A proline at the start of a helix marks this site on a bacterial methylated-DNA-[protein]-cysteine S-methyltransferase DNA binding domain-containing protein. Three aromatic side chains of the starting antibody Fv gather around its ring.

Target: MSIESSPVPLNKTARIEAIIALIPAGRVVSYGQVADLAGLPGRARLVGKVLRETDKVLPWHRVLGAAGTISLPKGSPSFAEQTGRLQREGVVVIGGRVRMKEWQWQPDLAELLFLLPF

Starting Fv: VH: EVQLLESGGGLVQPGGSLRLSCAASGFISRPAAMSWVRQAPGKGLEWVSSINPDGDFTYYADSVKGRFTISRDNSKNTLYLQMNSLRAEDTAVYYCARSLDYSPMSDWGMHVWGQGTTVTVSS VL: QAVLTQPASLSASPGASASLTCTLRSGINVGDEIIYWYQQKPGSPPQYLLRYYSDSNKQQGSGVPSRFSGSKDASANAGILLISGLQSEDEADYYCMIFHNNAFVFGGGTKLTVL

Predicted starting complex, target first:
């Protein structure tokens, strides 16, 4: 028996957070891809703002620039932490860059729509 | 405001051990990065160790690696520094410092400082 | 060579400006670094002033006057703390700090005298 969930309108922040929470270990996404999956095409900068401001525990380390770059300053402890967290998940990071063709998350869209609250 | 209070300093012989604590109090909504910084008498600041909010990423100064262990108990809002194999050059005031940037992408800035606890290592 | 080099002392008159330098060792590019600045008065713990990475990525400490500002001099490979409109209360030790090679490193500090 399936239970139909009542749709609850989510603000843009909550939609972005929901997508990021679903990124599997060992996979990465771009800021633009998060925005697209959240139904907010062109809002890659908003994704960055959400990650900086969120009060939720999210796999922020799995979100990269479009070229697979770690977008944090190289001289920051968060750059080192992102690199280390990705490496613990088996993701190859070379010179602050991940090969997106090899590591990009490719969700099953039907499964994704089932898991999302929006 | 967040306030930090260090404790556990004292006089110890070379080769001995001490455990420092830093209790965080005030308005704390979630864990943030924390650090230990020391200052020998009449000298400048020397970073000792830092730990991320979850406690699973740690960094140490070369001078203390293998002898000191940083840890935290977020249920108590408390930071620890276990100091083993102490040497005379470890004599200093030890400051606890905490970031006020709760972002997971924080730069671990040392925004709030305690008053320090004194460790003296001498025969 | 030390990772960060600061002049040991600097003097300036009230109302003038002081430019405190934090020079990075050859092999470390100031453009890649977040430069943190701290003030310490005698008998007190350090206090956070500001951090500077770029004009679009910087932060002023809470309650720190706007006459304190950070910048970089790429040709000198240095971080800069500018204090304008110097006041007697600005007399203190000033430390820069970076995160490099999985470690925070402080400079040796500059004693600023306002006279």
């Amino acid at each position: 028996m399936s239970i139909e969930s009542s749709p609850v309108p989510l603000n843009k922040t909550a939609r972005i957070e929901a997508i990021i929470a679903l990124i599997p270990a060992g996979r990465v996404v771009s800021y633009g891809q998060v925005a697209d999956l959240a139904g907010l095409p062109g809002r890659a900068r908003l994704v960055g703002k959400v990650l900086r401001e969120t009060d939720k525990v999210l796999p922020w380390h799995r979100v990269l620039g479009a070229a697979g770059t770690i977008s944090l300053p190289k001289g920051s402890p968060s750059f080192a932490e992102q690199t280390g967290r990705l490496q613990r998940e088996g993701v190859v990071v070379i010179g602050g860059r991940v090969r997106m063709k090899e590591w990009q998350w490719q969700p099953d869209l039907a499964e994704l729509l089932f898991l999302l609250p929006f | 405001e967040v306030q930090l209070l260090e404790s556990g300093g004292g006089l110890v012989q070379p080769g001995g051990s001490l455990r420092l604590s830093c209790a965080a109090s005030g308005f704390i909504s979630r864990p943030a990065a924390m650090s230990w910084v020391r200052q020998a008498p009449g000298k400048g600041l020397e970073w000792v160790s830092s730990i991320n909010p979850d406690g699973d990423f740690t960094y140490y100064a070369d001078s203390v690696k293998g002898r000191f262990t940083i840890s935290r108990d977020n249920s108590k809002n408390t930071l620890y520094l276990q100091m083993n194999s102490l040497r005379a050059e470890d004599t200093a005031v030890y400051y606890c410092a905490r970031s006020l940037d709760y972002s997971p992408m924080s730069d671990w800035g040392m925004h709030v400082w305690g008053q320090g606890t004194t460790v003296t290592v001498s025969s | 060579q030390a990772v960060l080099t600061q002049p040991a002392s600097l003097s300036a008159s009230p109302g003038a400006s002081a430019s405190l330098t934090c020079t990075l060792r050859s092999g470390i590019n100031v453009g890649d670094e977040i430069i943190y600045w701290y003030q310490q008065k005698p008998g007190s713990p350090p206090q956070y002033l500001l951090r500077y990475y770029s004009d679009s990525n910087k932060q002023q400490g809470s309650g720190v006057p706007s006459r304190f500002s950070g910048s970089k001099d790429a040709s000198a490979n240095a971080g800069i703390l500018l204090i304008s409109g110097l006041q007697s209360e600005d007399e203190a030790d000033y430390y820069c700090m970076i995160f490099h090679n999985n470690a925070f490193v402080f400079g040796g500090g500059t004693k600023l005298t306002v006279l």

H: and L: mark the antibody's heavy and light chains, each numbered sequentially; unprefixed residues belong to the target. All structures, and the effect of every mutation, come from computational prediction rather than measurement.

## Step 1: Two serines

H:Arg30 hydrogen-bonds to the backbone of Thr54 and Asp55, and H:Asn52 to Glu81. What follows from H:Arg30→Ser with H:Asn52→Ser?

Prediction: Computed binding holds steady, and the starting design remains the current lead. Those bonds disappear, but new ones from H:Ser103 and H:Trp108 may compensate.

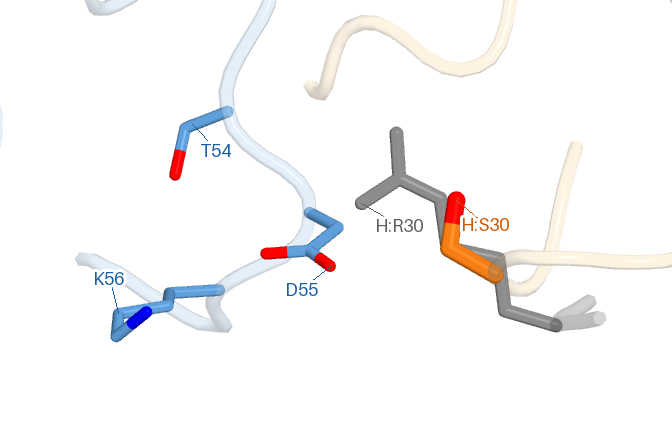
H:Arg30→Ser near Thr54 and Asp55, with the old side chain gray, the new one orange and target residues blue. Dashes in these pictures mark polar contacts in a single prediction; the text follows the consensus of the predictions, so the two can differ.

## Step 2: Around Pro77

H:Trp108 rests on Pro77, while L:Phe99 covers Gly75 through Pro77. How do H:Trp108→Asp and L:Phe99→Leu fare?

Prediction: The pair scores far below the current lead. The antibody cannot be placed reliably, perhaps because the proline loses two aromatic partners at once.

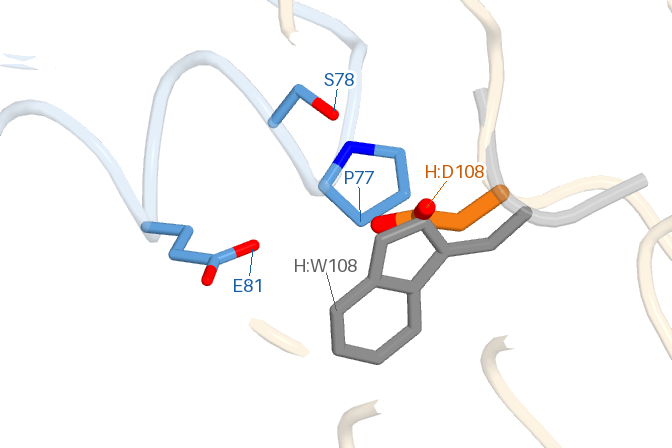
H:Trp108→Asp laid onto the earlier pose, beside Pro77, Ser78 and Glu81.

## Step 3: Smaller residues in CDR-H3

H:Tyr102 has no steady target contact, and H:Ser106 bonds to Ser78 through its backbone. What about H:Tyr102→Thr with H:Ser106→Gly?

Prediction: Computed binding goes up, and both mutations are kept. The H:Met105 backbone now also bonds to Ser78, although H:Ser103 loses its bond to Arg52. Glycine may let the loop settle differently, but either mutation could be responsible.

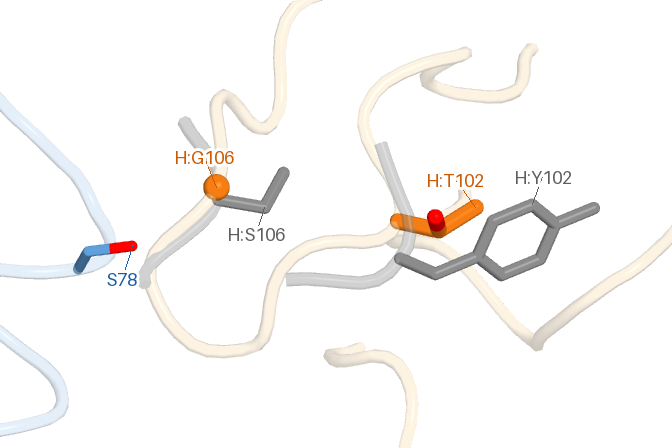
H:Ser106→Gly and H:Tyr102→Thr, shown with Ser78.

## Step 4: An acid and an amide

H:Asn52 bonds to Glu81, and L:Ile34 lies against Pro73. What do H:Asn52→Glu and L:Ile34→Gln do?

Prediction: They are expected to reduce affinity sharply. The glutamine still meets Pro73. The glutamate forms a salt bridge with Arg85 but sits near Glu81, where repulsion probably outweighs that gain.

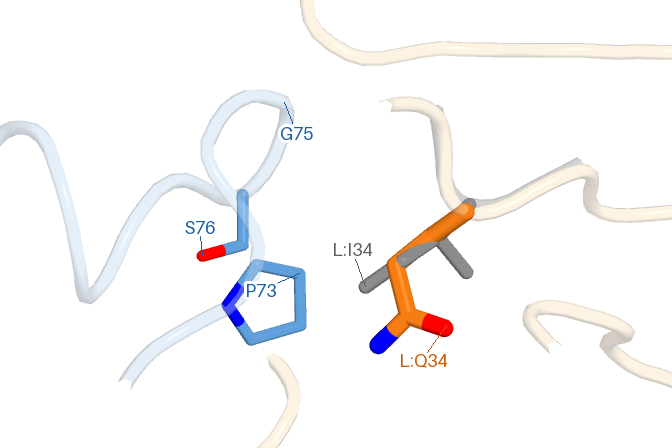
L:Ile34→Gln beside Pro73, Gly75 and Ser76.

## Step 5: Two light-chain loops

L:Glu33 grazes Gly75, and L:Phe104 leans on Pro77. Do L:Glu33→Gly and L:Phe104→Gln matter?

Prediction: The result is about level, so the current lead stays. The glycine makes no steady contact and the glutamine only brushes Pro77, apparently at little net cost.

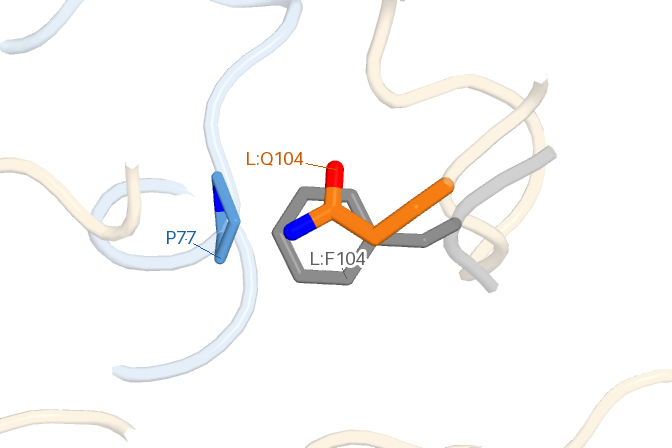
L:Phe104→Gln beside Pro77.

## Step 6: Adding aromatic rings

H:Arg30 now only skims Thr54 and Asp55, while H:Met105 nestles against Leu51, Arg52 and Trp60. What happens with H:Arg30→Tyr and H:Met105→Trp?

Prediction: The calculation strongly disfavors them. Tyrosine meets Asp55, and tryptophan adds Gly48 and Leu72 to methionine's partners, so the contacts do not explain the drop.

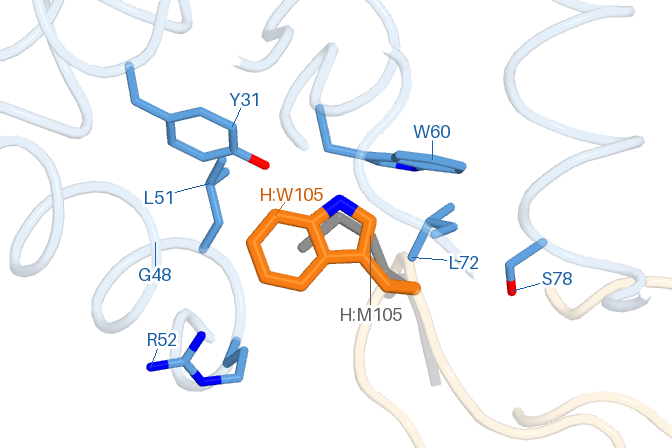
H:Met105→Trp among Gly48, Leu51, Arg52, Trp60 and Leu72.

## Step 7: Hydrophobic exchanges

Besides its packing, H:Met105 makes a backbone bond to Ser78; L:Phe99 spans Gly75 through Pro77 and Ala80. How do H:Met105→Ile and L:Phe99→Trp compare?

Prediction: Computed binding is essentially unchanged, and neither is kept. Contacts with Leu51 and Ala80 go, as does that Ser78 bond, but isoleucine reaches Leu72 and H:Ser103 bonds to Arg52 again, plausibly an even trade.

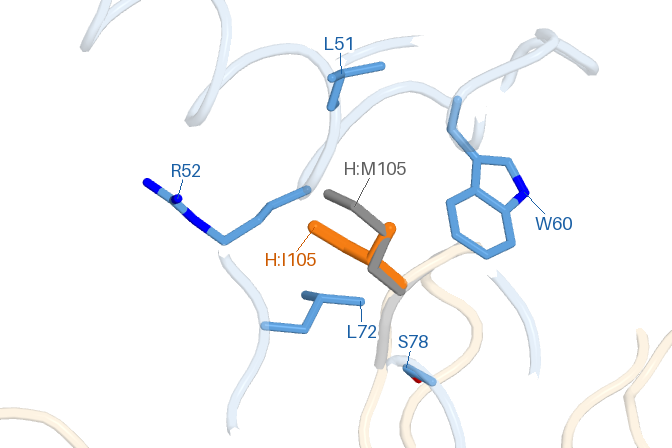
H:Met105→Ile among Leu51, Arg52, Trp60 and Leu72.

## Step 8: Histidine and leucine

With H:Asn52 bonded to Glu81 and L:Phe99 covering the Pro77 region, what comes of H:Asn52→His and L:Phe99→Leu?

Prediction: This variant is expected to be a much weaker binder. No dependable pose emerges, so crowding near Glu81 and lost aromatic packing are only possibilities.

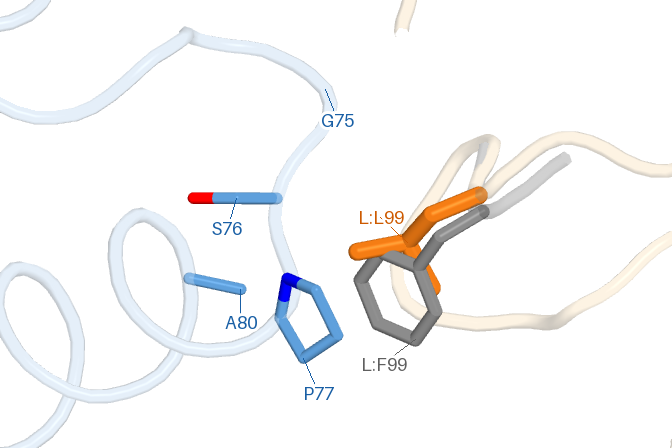
L:Phe99→Leu with Gly75, Ser76, Pro77 and Ala80.

## Step 9: Two phenylalanines

H:Phe57 lies along Glu81, Gly84, Arg85 and Arg88, and L:Phe99 still covers the Pro77 region. What if H:Phe57→Trp accompanies L:Phe99→Leu?

Prediction: Computed binding goes down. Tryptophan keeps the same partners, whereas leucine retains only Pro77. Three variants with this leucine have now fallen behind, suggesting that broad coverage matters, though the mutation is never tested alone.

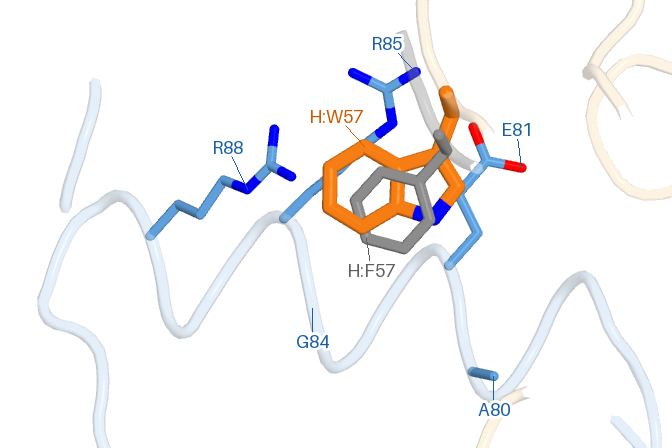
H:Phe57→Trp against Glu81, Gly84, Arg85 and Arg88.

## Step 10: Neighbors in CDR-H3

H:Met105 touches Leu51, Arg52 and Trp60, and both it and H:Gly106 make backbone bonds to Ser78. Where do H:Met105→Pro and H:Gly106→Asp land?

Prediction: They score far below the current lead. Aspartate keeps its bond, but proline, lacking a backbone NH, merely touches Leu72 and Ser78. Losing that bond and methionine's packing probably contributes.

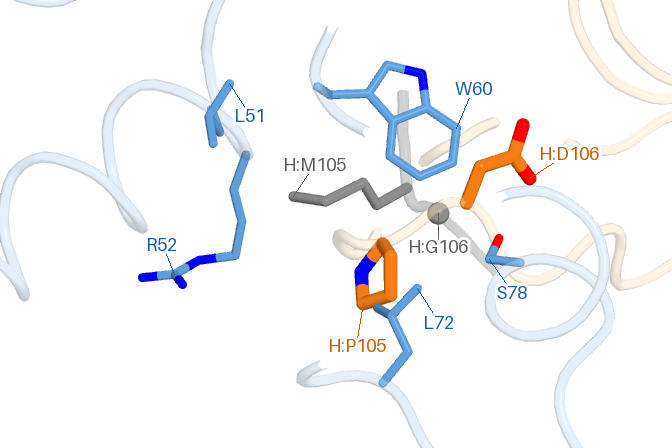
H:Met105→Pro and H:Gly106→Asp near Leu51, Trp60, Leu72 and Ser78.

## Step 11: Two prolines

H:Pro53 has no steady target partner, and H:Pro104 sits on Trp60. What is the effect of H:Pro53→Arg with H:Pro104→Val?

Prediction: The pair is expected to enhance affinity and enters the current lead. Arginine bonds to the Thr54 backbone, while valine keeps Trp60 and adds a backbone-to-backbone bond with Arg52. H:Arg30 also gains a salt bridge to Asp55, and H:Tyr59 engages Pro77. This wider polar network may explain the gain.

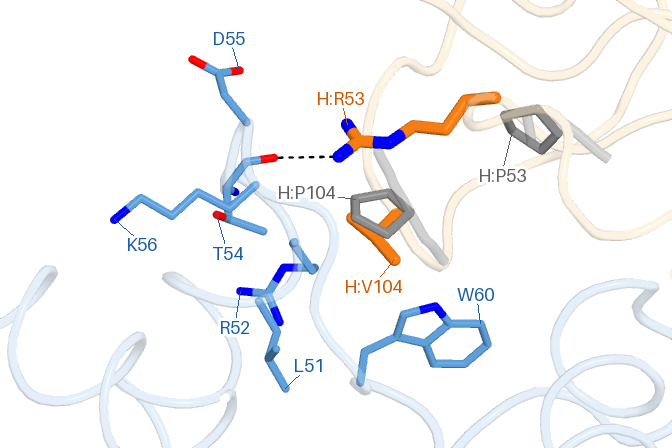
H:Pro104→Val and H:Pro53→Arg near Arg52, Thr54 and Trp60.

## Step 12: Two arginines

H:Arg30 engages the Glu53 backbone and the charge of Asp55, and H:Arg53 the Thr54 backbone. How do H:Arg30→Lys and H:Arg53→Ile perform?

Prediction: The calculation disfavors them. Lysine preserves the salt bridge, but isoleucine loses touch with the target and both backbone bonds vanish. Arginine's several hydrogen-bond donors seem to suit this stretch.

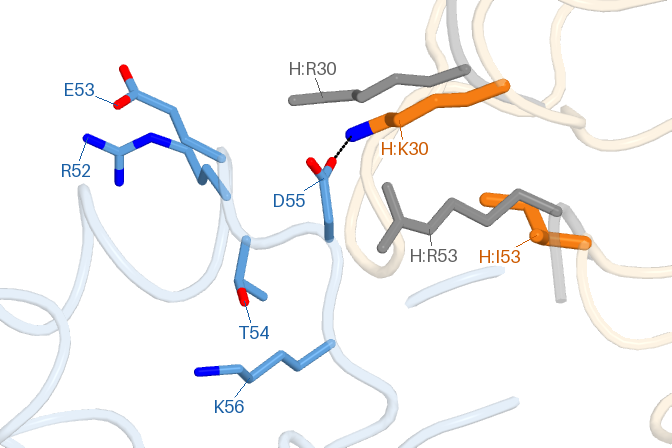
H:Arg30→Lys and H:Arg53→Ile near Glu53, Thr54 and Asp55.

## Step 13: Position 104 in each chain

H:Val104 touches Trp60 and bonds to the Arg52 backbone; L:Phe104 meets Pro77. What changes with H:Val104→Pro and L:Phe104→Trp?

Prediction: Computed binding hardly moves, and the current lead stands. Proline instead rests against Leu51 and Arg52, while tryptophan keeps Pro77. Valine's backbone bond appears dispensable.

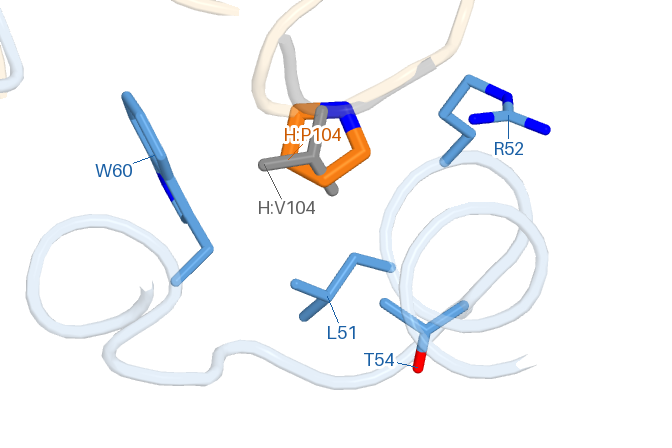
H:Val104→Pro beside Leu51, Arg52 and Trp60.

## Step 14: Arginine and histidine

H:Phe57 lies across Glu81, Arg85 and Arg88, and L:Phe104 against Pro77. What results from H:Phe57→Arg and L:Phe104→His?

Prediction: A weaker binder is expected. Arginine pairs with Glu81 but approaches the positive Arg88, and histidine scarcely reaches Pro77. Repulsion, along with lost hydrogen bonds from H:Asn52 and H:Arg53, may outweigh the new salt bridge.

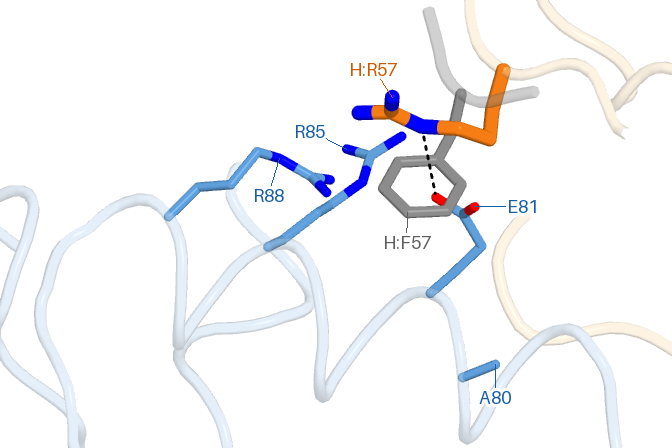
H:Phe57→Arg beside Glu81, Arg85 and Arg88.

## Step 15: Facing Pro73 and Pro77

L:Asn57 brushes Pro73, and L:Phe104 contacts Pro77. What about L:Asn57→Ser with L:Phe104→Leu?

Prediction: Computed binding falls steeply. Serine has no steady contact and leucine only grazes Pro77. Glutamine loses similar packing in step 5 with no net penalty, so the contacts leave this drop unexplained.

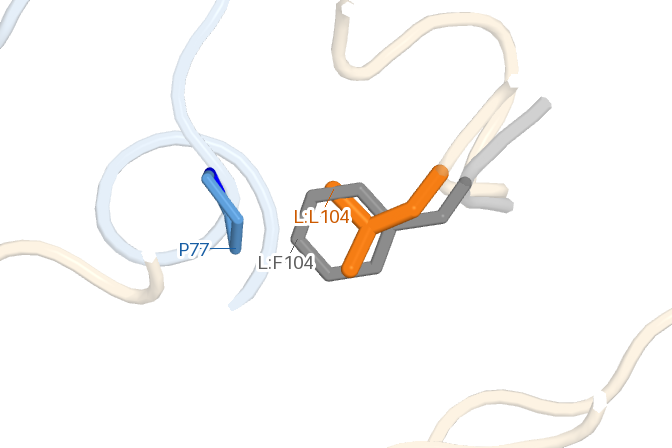
L:Phe104→Leu beside Pro77.

## Step 16: One proline out, one in

H:Pro31 has no steady target contact, while H:Val104 meets Arg52 and Trp60. How do H:Pro31→Arg and H:Val104→Pro fare?

Prediction: The variant scores above the current lead and replaces it. The new arginine bonds to the Asp55 backbone, and proline keeps Trp60. H:Arg53 and H:Ser103 add bonds to the backbones of Lys56 and Arg52, respectively. Step 13 hints that the arginine matters more, without isolating it.

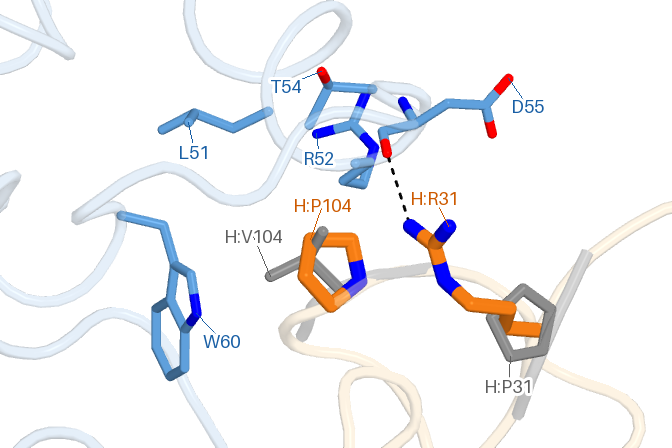
H:Val104→Pro and H:Pro31→Arg near Arg52, Asp55 and Trp60.

## Step 17: Glycine and tyrosine

H:Arg53 bonds to the backbone of Thr54 and Lys56, and H:Ser103 to that of Arg52. What do H:Arg53→Gly and H:Ser103→Tyr bring?

Prediction: They are expected to reduce affinity greatly. Tyrosine finds Arg85, but those backbone bonds are lost, as are bonds from H:Arg31 and H:Met105. The loss of this network is the likely cause.

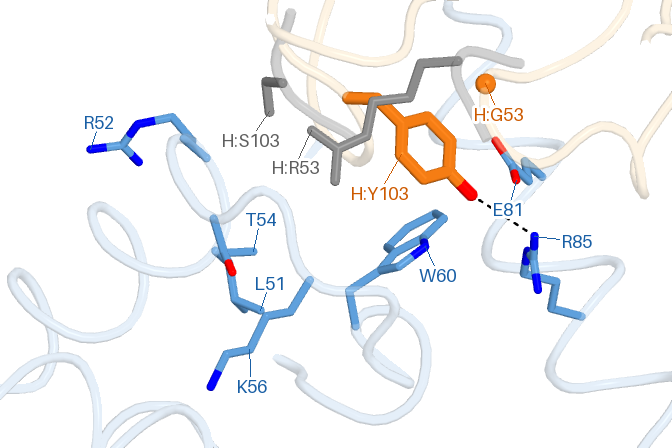
H:Ser103→Tyr and H:Arg53→Gly with Arg52, Thr54, Lys56 and Arg85.

## What the predictions favor

The best design comes from step 16 and scores far above the start, with a confidently modelled interface. It carries H:Pro31→Arg, H:Pro53→Arg, H:Tyr102→Thr and H:Ser106→Gly.

Final Fv: VH: EVQLLESGGGLVQPGGSLRLSCAASGFISRRAAMSWVRQAPGKGLEWVSSINRDGDFTYYADSVKGRFTISRDNSKNTLYLQMNSLRAEDTAVYYCARSLDTSPMGDWGMHVWGQGTTVTVSS VL: QAVLTQPASLSASPGASASLTCTLRSGINVGDEIIYWYQQKPGSPPQYLLRYYSDSNKQQGSGVPSRFSGSKDASANAGILLISGLQSEDEADYYCMIFHNNAFVFGGGTKLTVL

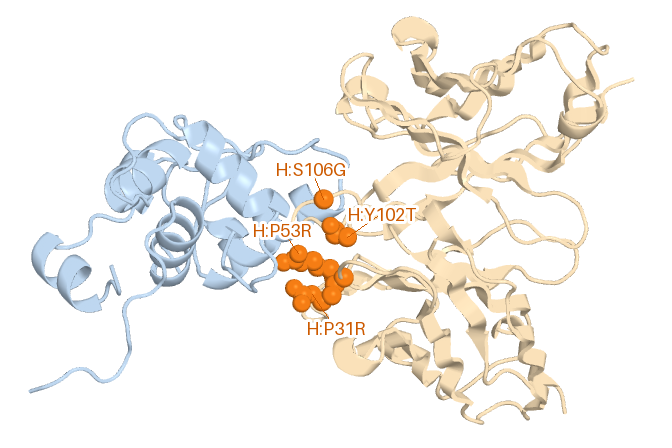
The final complex, with the target pale blue, the binder pale orange and side chains that differ from the start as orange spheres.

Because mutations come in pairs, preferences at single positions remain inferences. The predictions favor arginines at H:31 and H:53, which join H:Arg30 in donating hydrogen bonds to the target backbone from Glu53 to Lys56. Near Trp60 they favor a small polar H:Ser103, proline or valine at H:104, and a medium hydrophobic side chain, methionine or isoleucine, at H:105. Next comes H:Gly106, bonding to Ser78.

Around Pro77, they favor aromatic rings at H:108 and L:99, and phenylalanine or tryptophan at L:104, although glutamine is tolerated there in one pairing. The helix bearing Glu81, Arg85 and Arg88 appears to suit a small neutral polar residue at H:52 and an aromatic at H:57, with H:Asp56 pairing with Arg85.

The calculation disfavors variants that put new charges against this mixed-charge helix, leucine at L:99 or L:104, or tryptophan or proline at H:105, and those that give up H:Arg53.